Engineer: This site on a CopG family transcriptional regulator from Gammaproteobacteria mixes loops rich in cysteine and methionine with polar and charged side chains. A binder has to cover the greasy parts without stranding the polar ones.

The target is: MRISKTFLAISLLVANMAVSAESKPIDIVVHRSPTCTCCGKWLEHLKENNFNVEDIVTNDVQSIKDKYGVTREMASCHTAIVDGYVVEGHVPANDIKTLLKAKPKVVGIAVPGMVNGSPGMEMGETKDPYKVMSFDRENHAKVFNSYEGTQ

The starting minibinder, 86 residues long, is: DNGRLELMLESVFFQFEQFFQLMVEDAKNDKKKKKLARKVLRMILRFFERRYREAKKNAKTKAQKLIVEFYKNMVLMIKIFLKKLR

The predicted pose of the binder on its target:
């Protein structure tokens, strides 16, 4: 089958546009304690999903939570900041991207606690169900997304 | 296995962190509660300092070294919360 010059030129242009359309990594700053090993697996999950991660290890993550308005009910093992939003705990990368696209008037989103089955906490063959919550400084929280467990 | 131990230690550390934060918040506008909270935190600090010193002496396995680091980080965290109660 013969490929015309016009078809070949159009194919090369589309390929170049696709390469030029590669999104820049999303910059995120993560604050975590030195004991938070599951946080490391979450950081890799972010890197695999086009995030550029700054990893700040501190024994005083609570001061960061207080500064950015993370309530105790929303708290998890690490606190991250991206484009002025809080991302608390093991939030899936796609939910962070949805947050940044929607730009809602909230403090941020959280996976409260330490939930088996969230990104970076996949231990064994079963996963617990969990929710990603959006929240404000007054702890008005809404379900942002839900993940079904297994078993 | 060591992965399960690490996750357990991280969970315990997080639970203590949340407990200390609650204690500090409860005490922030009450001098009597601050004094009590400082006494309680100093007792817990002494416990973890002793555990750290004892564990550090003979830590050879990976699991023993993880426990030493856990005690060390507990001590450092409690000192931070004590400063918040000054």
């Amino acid at each position: 089958m013969r490929i015309s010059k016009t078809f070949l030129a159009i194919s090369l242009l589309v390929a170049n546009m696709a390469v030029s359309a590669e999104s820049k990594p999303i910059d995120i700053v993560v604050h975590r304690s030195p004991t938070c090993t599951c946080c490391g697996k979450w950081l890799e999950h972010l890197k695999e999903n086009n995030f550029n991660v700054e990893d700040i290890v501190t024994n005083d993550v609570q001061s960061i939570k207080d500064k950015y308005g993370v309530t105790r009910e929303m708290a998890s093992c690490h606190t991250a900041i991206v484009d002025g939003y809080v991302v608390e705990g093991h939030v899936p990368a796609n939910d962070i991207k949805t947050l940044l696209k929607a730009k809602p008037k909230v403090v941020g989103i959280a996976v409260p606690g330490m939930v088996n089955g969230s990104p970076g906490m996949e231990m064994g063959e079963t996963k617990d169900p969990y929710k990603v919550m959006s929240f404000d400084r007054e702890n008005h929280a809404k379900v942002f997304n839900s993940y079904e467990g297994t078993q | 296995d060591n992965g399960r131990l690490e996750l357990m230690l991280e969970s315990v550390f997080f639970q203590f962190e949340q407990f200390f934060q609650l204690m500090v918040e409860d005490a922030k506008n009450d001098k009597k509660k601050k004094k009590l909270a400082r006494k309680v935190l100093r007792m817990i600090l002494r416990f973890f300092e002793r555990r750290y010193r004892e564990a550090k002496k003979n830590a050879k396995t990976k699991a023993q070294k993880l426990i030493v680091e856990f005690y060390k980080n507990m001590v450092l965290m409690i000192k931070i919360f004590l400063k918040k109660l000054r």

How do they meet?

Analyst: The binder's helix 1 runs across the target's loops around C36, C77 and M114 and on toward Q62 and R72, while helix 3 lies against the target's P34, T35, N59 and D60. Every structure and binding effect here is computed, not measured.

Engineer: What does S11M/I80V do in the binder?

Analyst: It is predicted to improve binding, and both substitutions are kept. On helix 1, S11 only grazes the target's M114, whereas M11 rests against it. On helix 3, V80 meets the target's N59 and D60 as I80 does. The added nonpolar contact is a plausible cause, though the pair changes together.

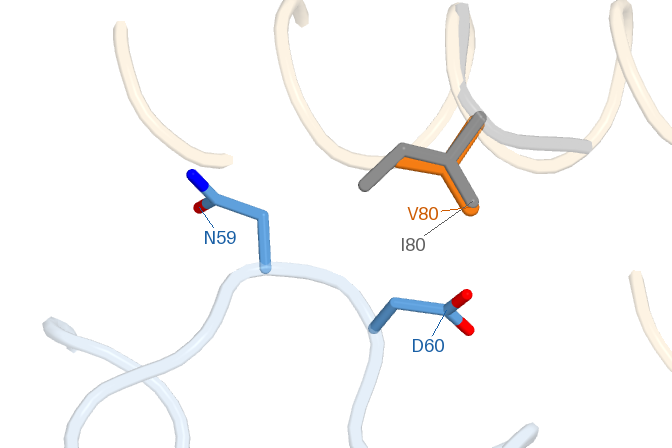
I80V beside the target's N59 and D60, with the old side chain gray, the new one orange and target residues blue. The close-ups each come from a single predicted structure, whose polar contacts are dashed; the description keeps to bonds found in a majority of the models.

Engineer: And adding E6G/L7M?

Analyst: That comes out ahead in the prediction and becomes the best design so far. G6 gives up the hydrogen bond and most of the contact that E6 has with the target's T37. M7 touches the target's C38, M121 and M123, like L7. Flexible methionine may fit that sulfur-rich patch better, but the contacts don't explain the gain.

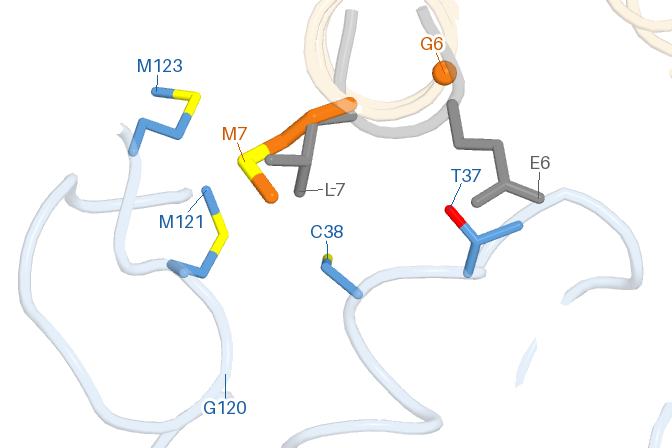
L7M and E6G near the target's T37, C38, M121 and M123.

Engineer: How about F14L/N73S?

Analyst: It is predicted to impair binding severely. F14 normally nestles among the target's A75, S76, C77, G113 and M114, and N73 lies against P34 and T35. The new design cannot be placed reliably on the target. I suspect the missing aromatic ring, but either substitution could be responsible.

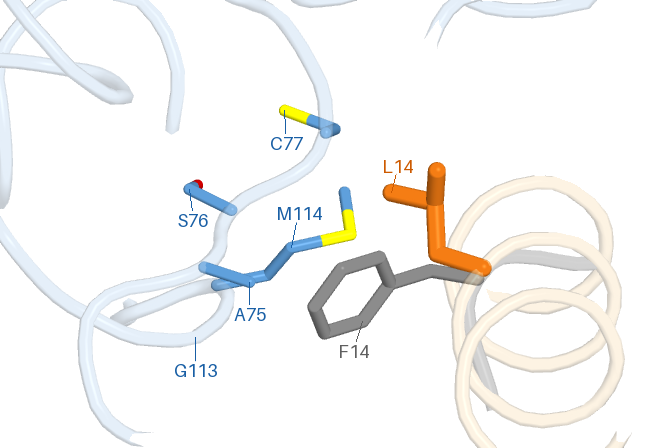
F14L laid onto the earlier design's pose, with the target's A75, S76, C77, G113 and M114.

Engineer: What happens with Q18E?

Analyst: Predicted binding weakens, so Q18 stays. Both side chains merely brush the target's Q62, R72 and A75. Elsewhere, M7 gains contact with the target's K41 and E25 a salt bridge to R72, while K84 loses its hydrogen bond to S63. A negative charge may be unwelcome here, though these mixed shifts leave the cause open.

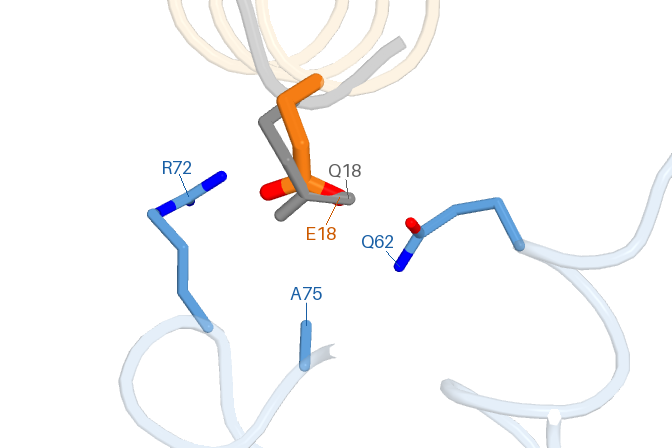
Q18E with the target's Q62, R72 and A75.

Engineer: And F13L?

Analyst: It comes out behind in the prediction. The F13 ring lies against the target's S33 and T35, while leucine hardly reaches T35. The binder's E10, F14 and N73 each lose a contact too, suggesting that the ring helps seat its neighbors.

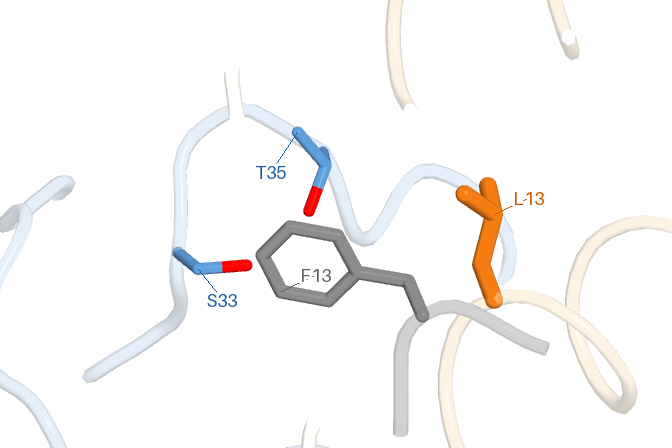
F13L beside the target's S33 and T35.

Engineer: What about M7Q/E10Q?

Analyst: The pair is predicted to weaken binding. Q7 still touches the target's C38 and M123 but loses M121. Q10 retains C36 and M114 but loses C38, including the hydrogen bond from E10 to its backbone. Greater polarity at 7 or loss of the carboxylate at 10 could each be costly.

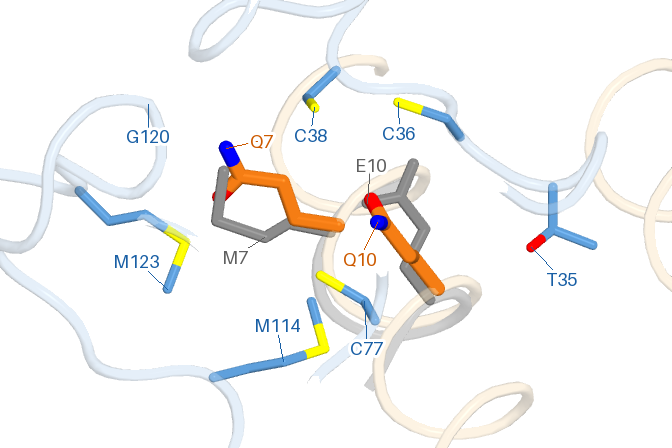
E10Q and M7Q among the target's C36, C38, M114 and M123.

Engineer: How does N73W fare?

Analyst: It falls far behind in the prediction. Tryptophan keeps asparagine's contacts with the target's P34 and T35 and adds N59, so the contacts alone don't account for it. The bulky double ring may be hard to accommodate against these loops.

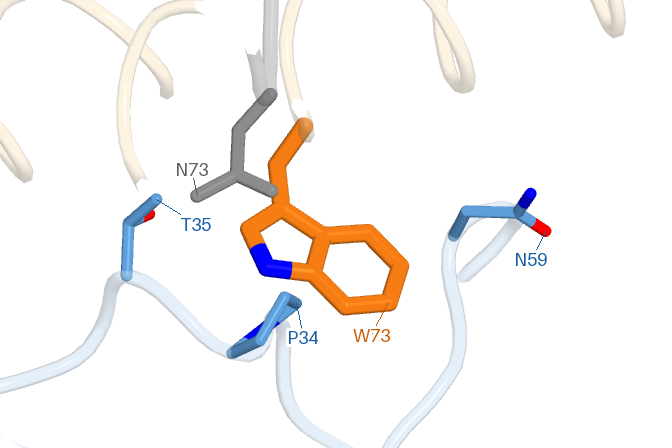
N73W with the target's P34, T35 and N59.

Engineer: And L22A?

Analyst: Predicted binding is essentially unchanged, and L22 stays. Leucine leans on the target's R72, which alanine scarcely reaches, so that contact seems to contribute little.

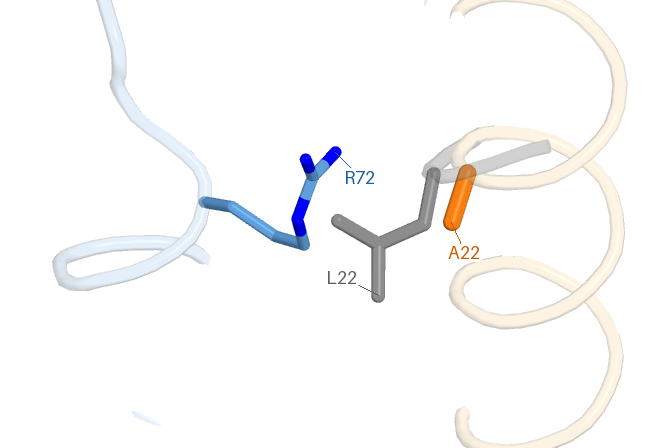
L22A beside the target's R72.

Engineer: What does E10D do?

Analyst: It is predicted to strengthen binding and is carried forward. E10 hydrogen-bonds to the backbone of the target's C38. D10, one methylene shorter, gives up contact with M114 but bonds to the backbone of both T37 and C38. Backbone NH groups are good partners for a carboxylate, and aspartate probably presents it at a better distance. Elsewhere, M7 picks up the target's K41 and E25 pairs with R72, while F13 loses T35.

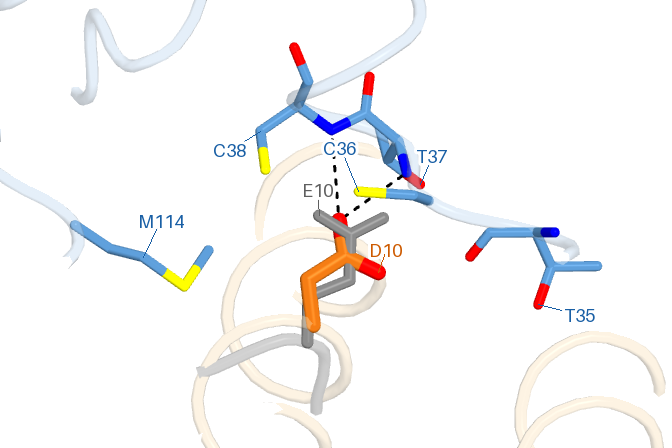
E10D with the target's C36, T37, C38 and M114.

Engineer: What about M7I/D10W?

Analyst: That is predicted to impair binding sharply. M7 rests on the target's K41 and M123 and D10 grips the loop backbone, but no dependable bound arrangement emerges once they are replaced. Tryptophan cannot accept hydrogen bonds as a carboxylate does, a likely problem, although branched isoleucine may contribute.

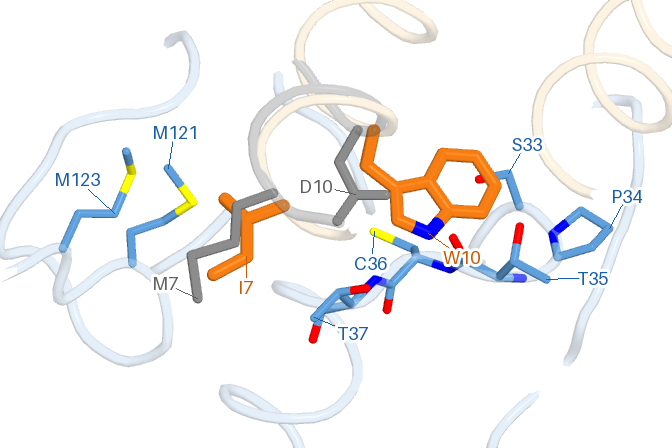
D10W and M7I laid onto the earlier design's pose, near the target's C36, T37, M121 and M123.

Engineer: And E25D/V80I?

Analyst: The prediction puts it behind the best design so far. D25 preserves the salt bridge to the target's R72, and I80 meets N59 and D60 as valine does. With the same partners throughout, the contacts reveal neither the reason nor which substitution matters.

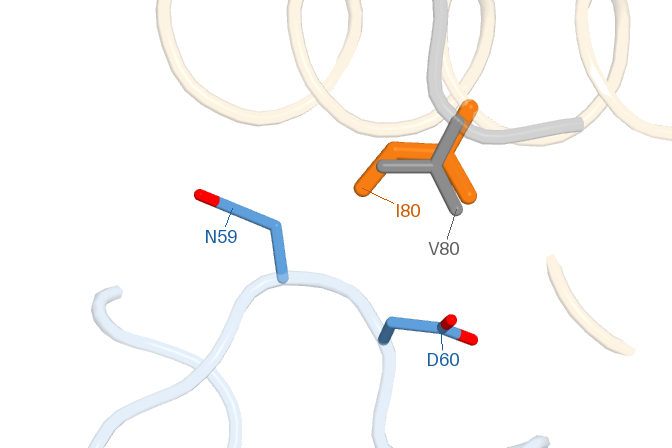
V80I beside the target's N59 and D60.

Engineer: How does D10E/F13Y compare?

Analyst: It comes out about level in the prediction and is not adopted. E10 loses aspartate's backbone hydrogen bonds, while Y13 keeps the target's S33, adds T35 and hydrogen-bonds to N59. Other contacts shift in both directions. Gains and losses may cancel, but tyrosine's own effect isn't isolated.

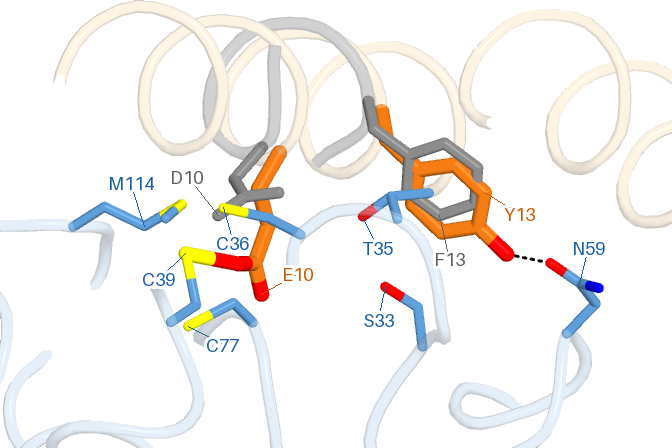
D10E and F13Y among the target's S33, T35, C36, N59 and M114.

Engineer: What happens with E17Y?

Analyst: It is predicted to weaken binding greatly. E17 only skims the target's V61 and Q62, whereas tyrosine presses against Q62 and hydrogen-bonds to it. Although M11 also gains the target's M123, F13 loses S33, F14 loses A75 and Q21 loses Q62. The large ring may make its contact by unseating other parts of helix 1.

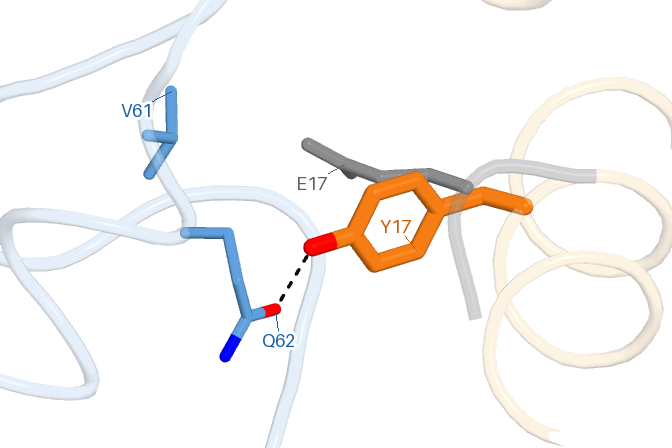
E17Y with the target's V61 and Q62.

Engineer: And N73H?

Analyst: It makes no clear difference to predicted binding, so N73 remains. Asparagine touches the target's P34 and hydrogen-bonds to T35; histidine touches both and bonds to N59 instead. Given the tryptophan result, this position seems to tolerate a small polar ring but not a large one.

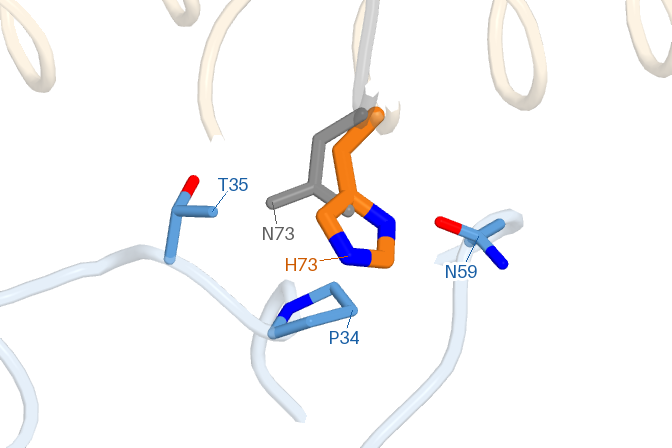
N73H with the target's P34, T35 and N59.

Engineer: What about Q21N?

Analyst: This design comes out ahead in the prediction and becomes the best so far. Both amides sit against the target's Q62. The shorter one may have less flexibility to lose on binding, but the contacts show no clear cause.

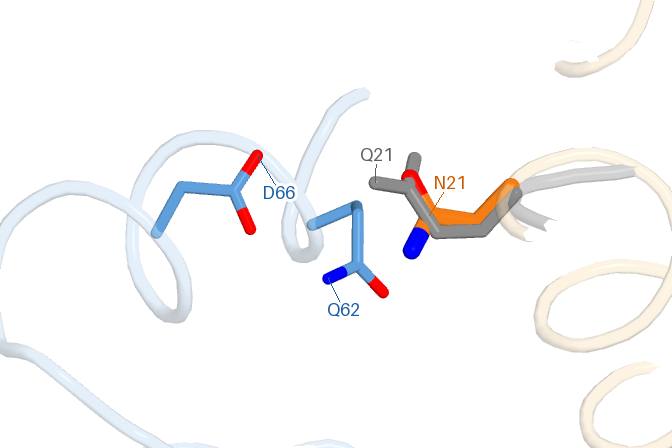
Q21N near the target's Q62 and D66.

Engineer: How does G6L/D10W fare?

Analyst: Predicted binding is much weaker. Beforehand, G6 hardly meets the target's T37 and D10 bonds to the T37 and C38 backbone; afterward, the binder has no trustworthy placement. Both designs containing W10 behave this way, which points toward tryptophan without isolating it.

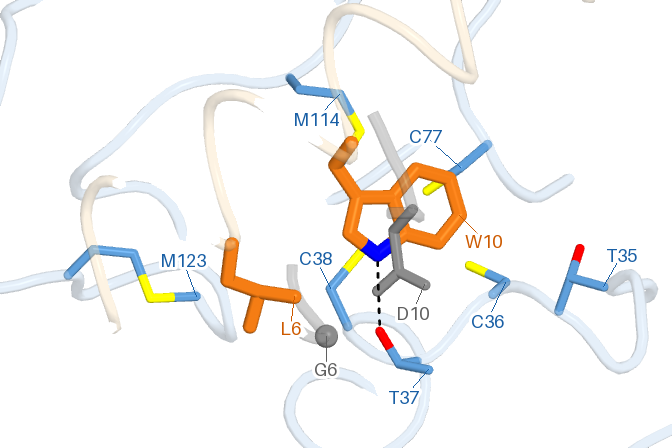
D10W and G6L laid onto the earlier design's pose, near the target's C36, T37, C38 and M114.

Engineer: And Q18N?

Analyst: It is predicted to impair binding. In the best design so far, Q18 hydrogen-bonds to the target's Q62, while N18 makes no lasting contact. Since glutamate also falls behind here, both glutamine's reach and its neutral amide appear useful.

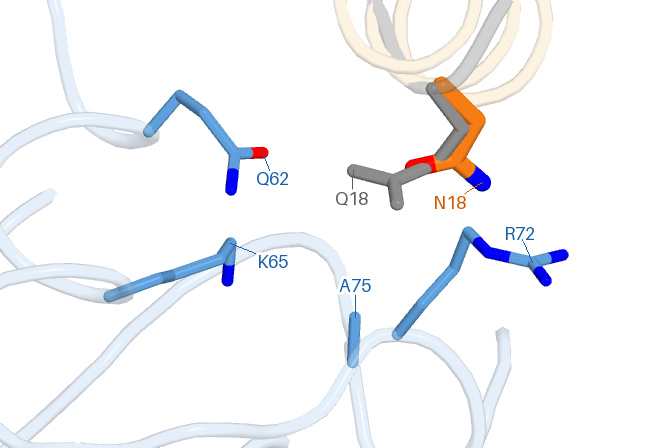
Q18N with the target's Q62, K65, R72 and A75.

Engineer: Which design is best overall?

Analyst: The one carrying E6G/L7M/E10D/S11M/Q21N/I80V. It comes out far ahead of the start in the prediction, with a confidently modelled interface.

Its sequence is: DNGRLGMMLDMVFFQFEQFFNLMVEDAKNDKKKKKLARKVLRMILRFFERRYREAKKNAKTKAQKLIVEFYKNMVLMIKVFLKKLR

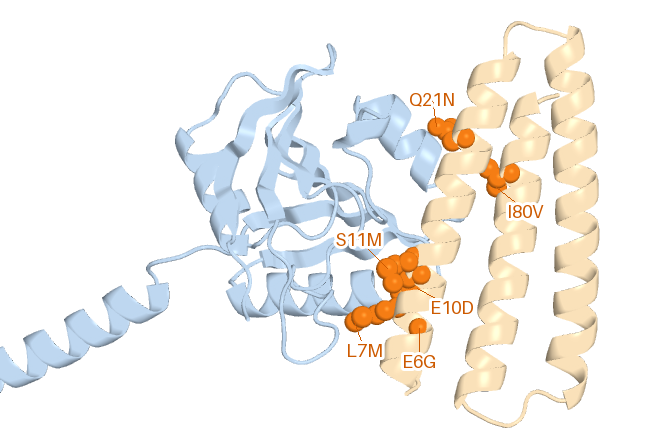
The whole final complex, with the target pale blue, the binder pale orange and side chains that differ from the start as orange spheres.

Engineer: So what does this target want from a binder?

Analyst: On helix 1, the predictions favor a short carboxylate at 10, facing the backbone of the target's T37 and C38, and an aromatic ring at 13 beside S33. They also favor phenylalanine at 14 against the loops around the target's C77 and M114, and methionines at 7 and 11 on its methionine patch, though that evidence comes from paired substitutions. Near the target's Q62 they prefer neutral amides, long at 18 and short at 21.

On helix 3, they favor a modest polar side chain at 73 against the target's P34 and T35. The modelled interface continues with L76 and V80 over the target's N59 and a salt bridge from K84 to D60. The predictions argue against tryptophan at 73 and probably at 10, tyrosine at 17, leucine at 13 and probably at 14, and an acidic or shortened side chain at 18.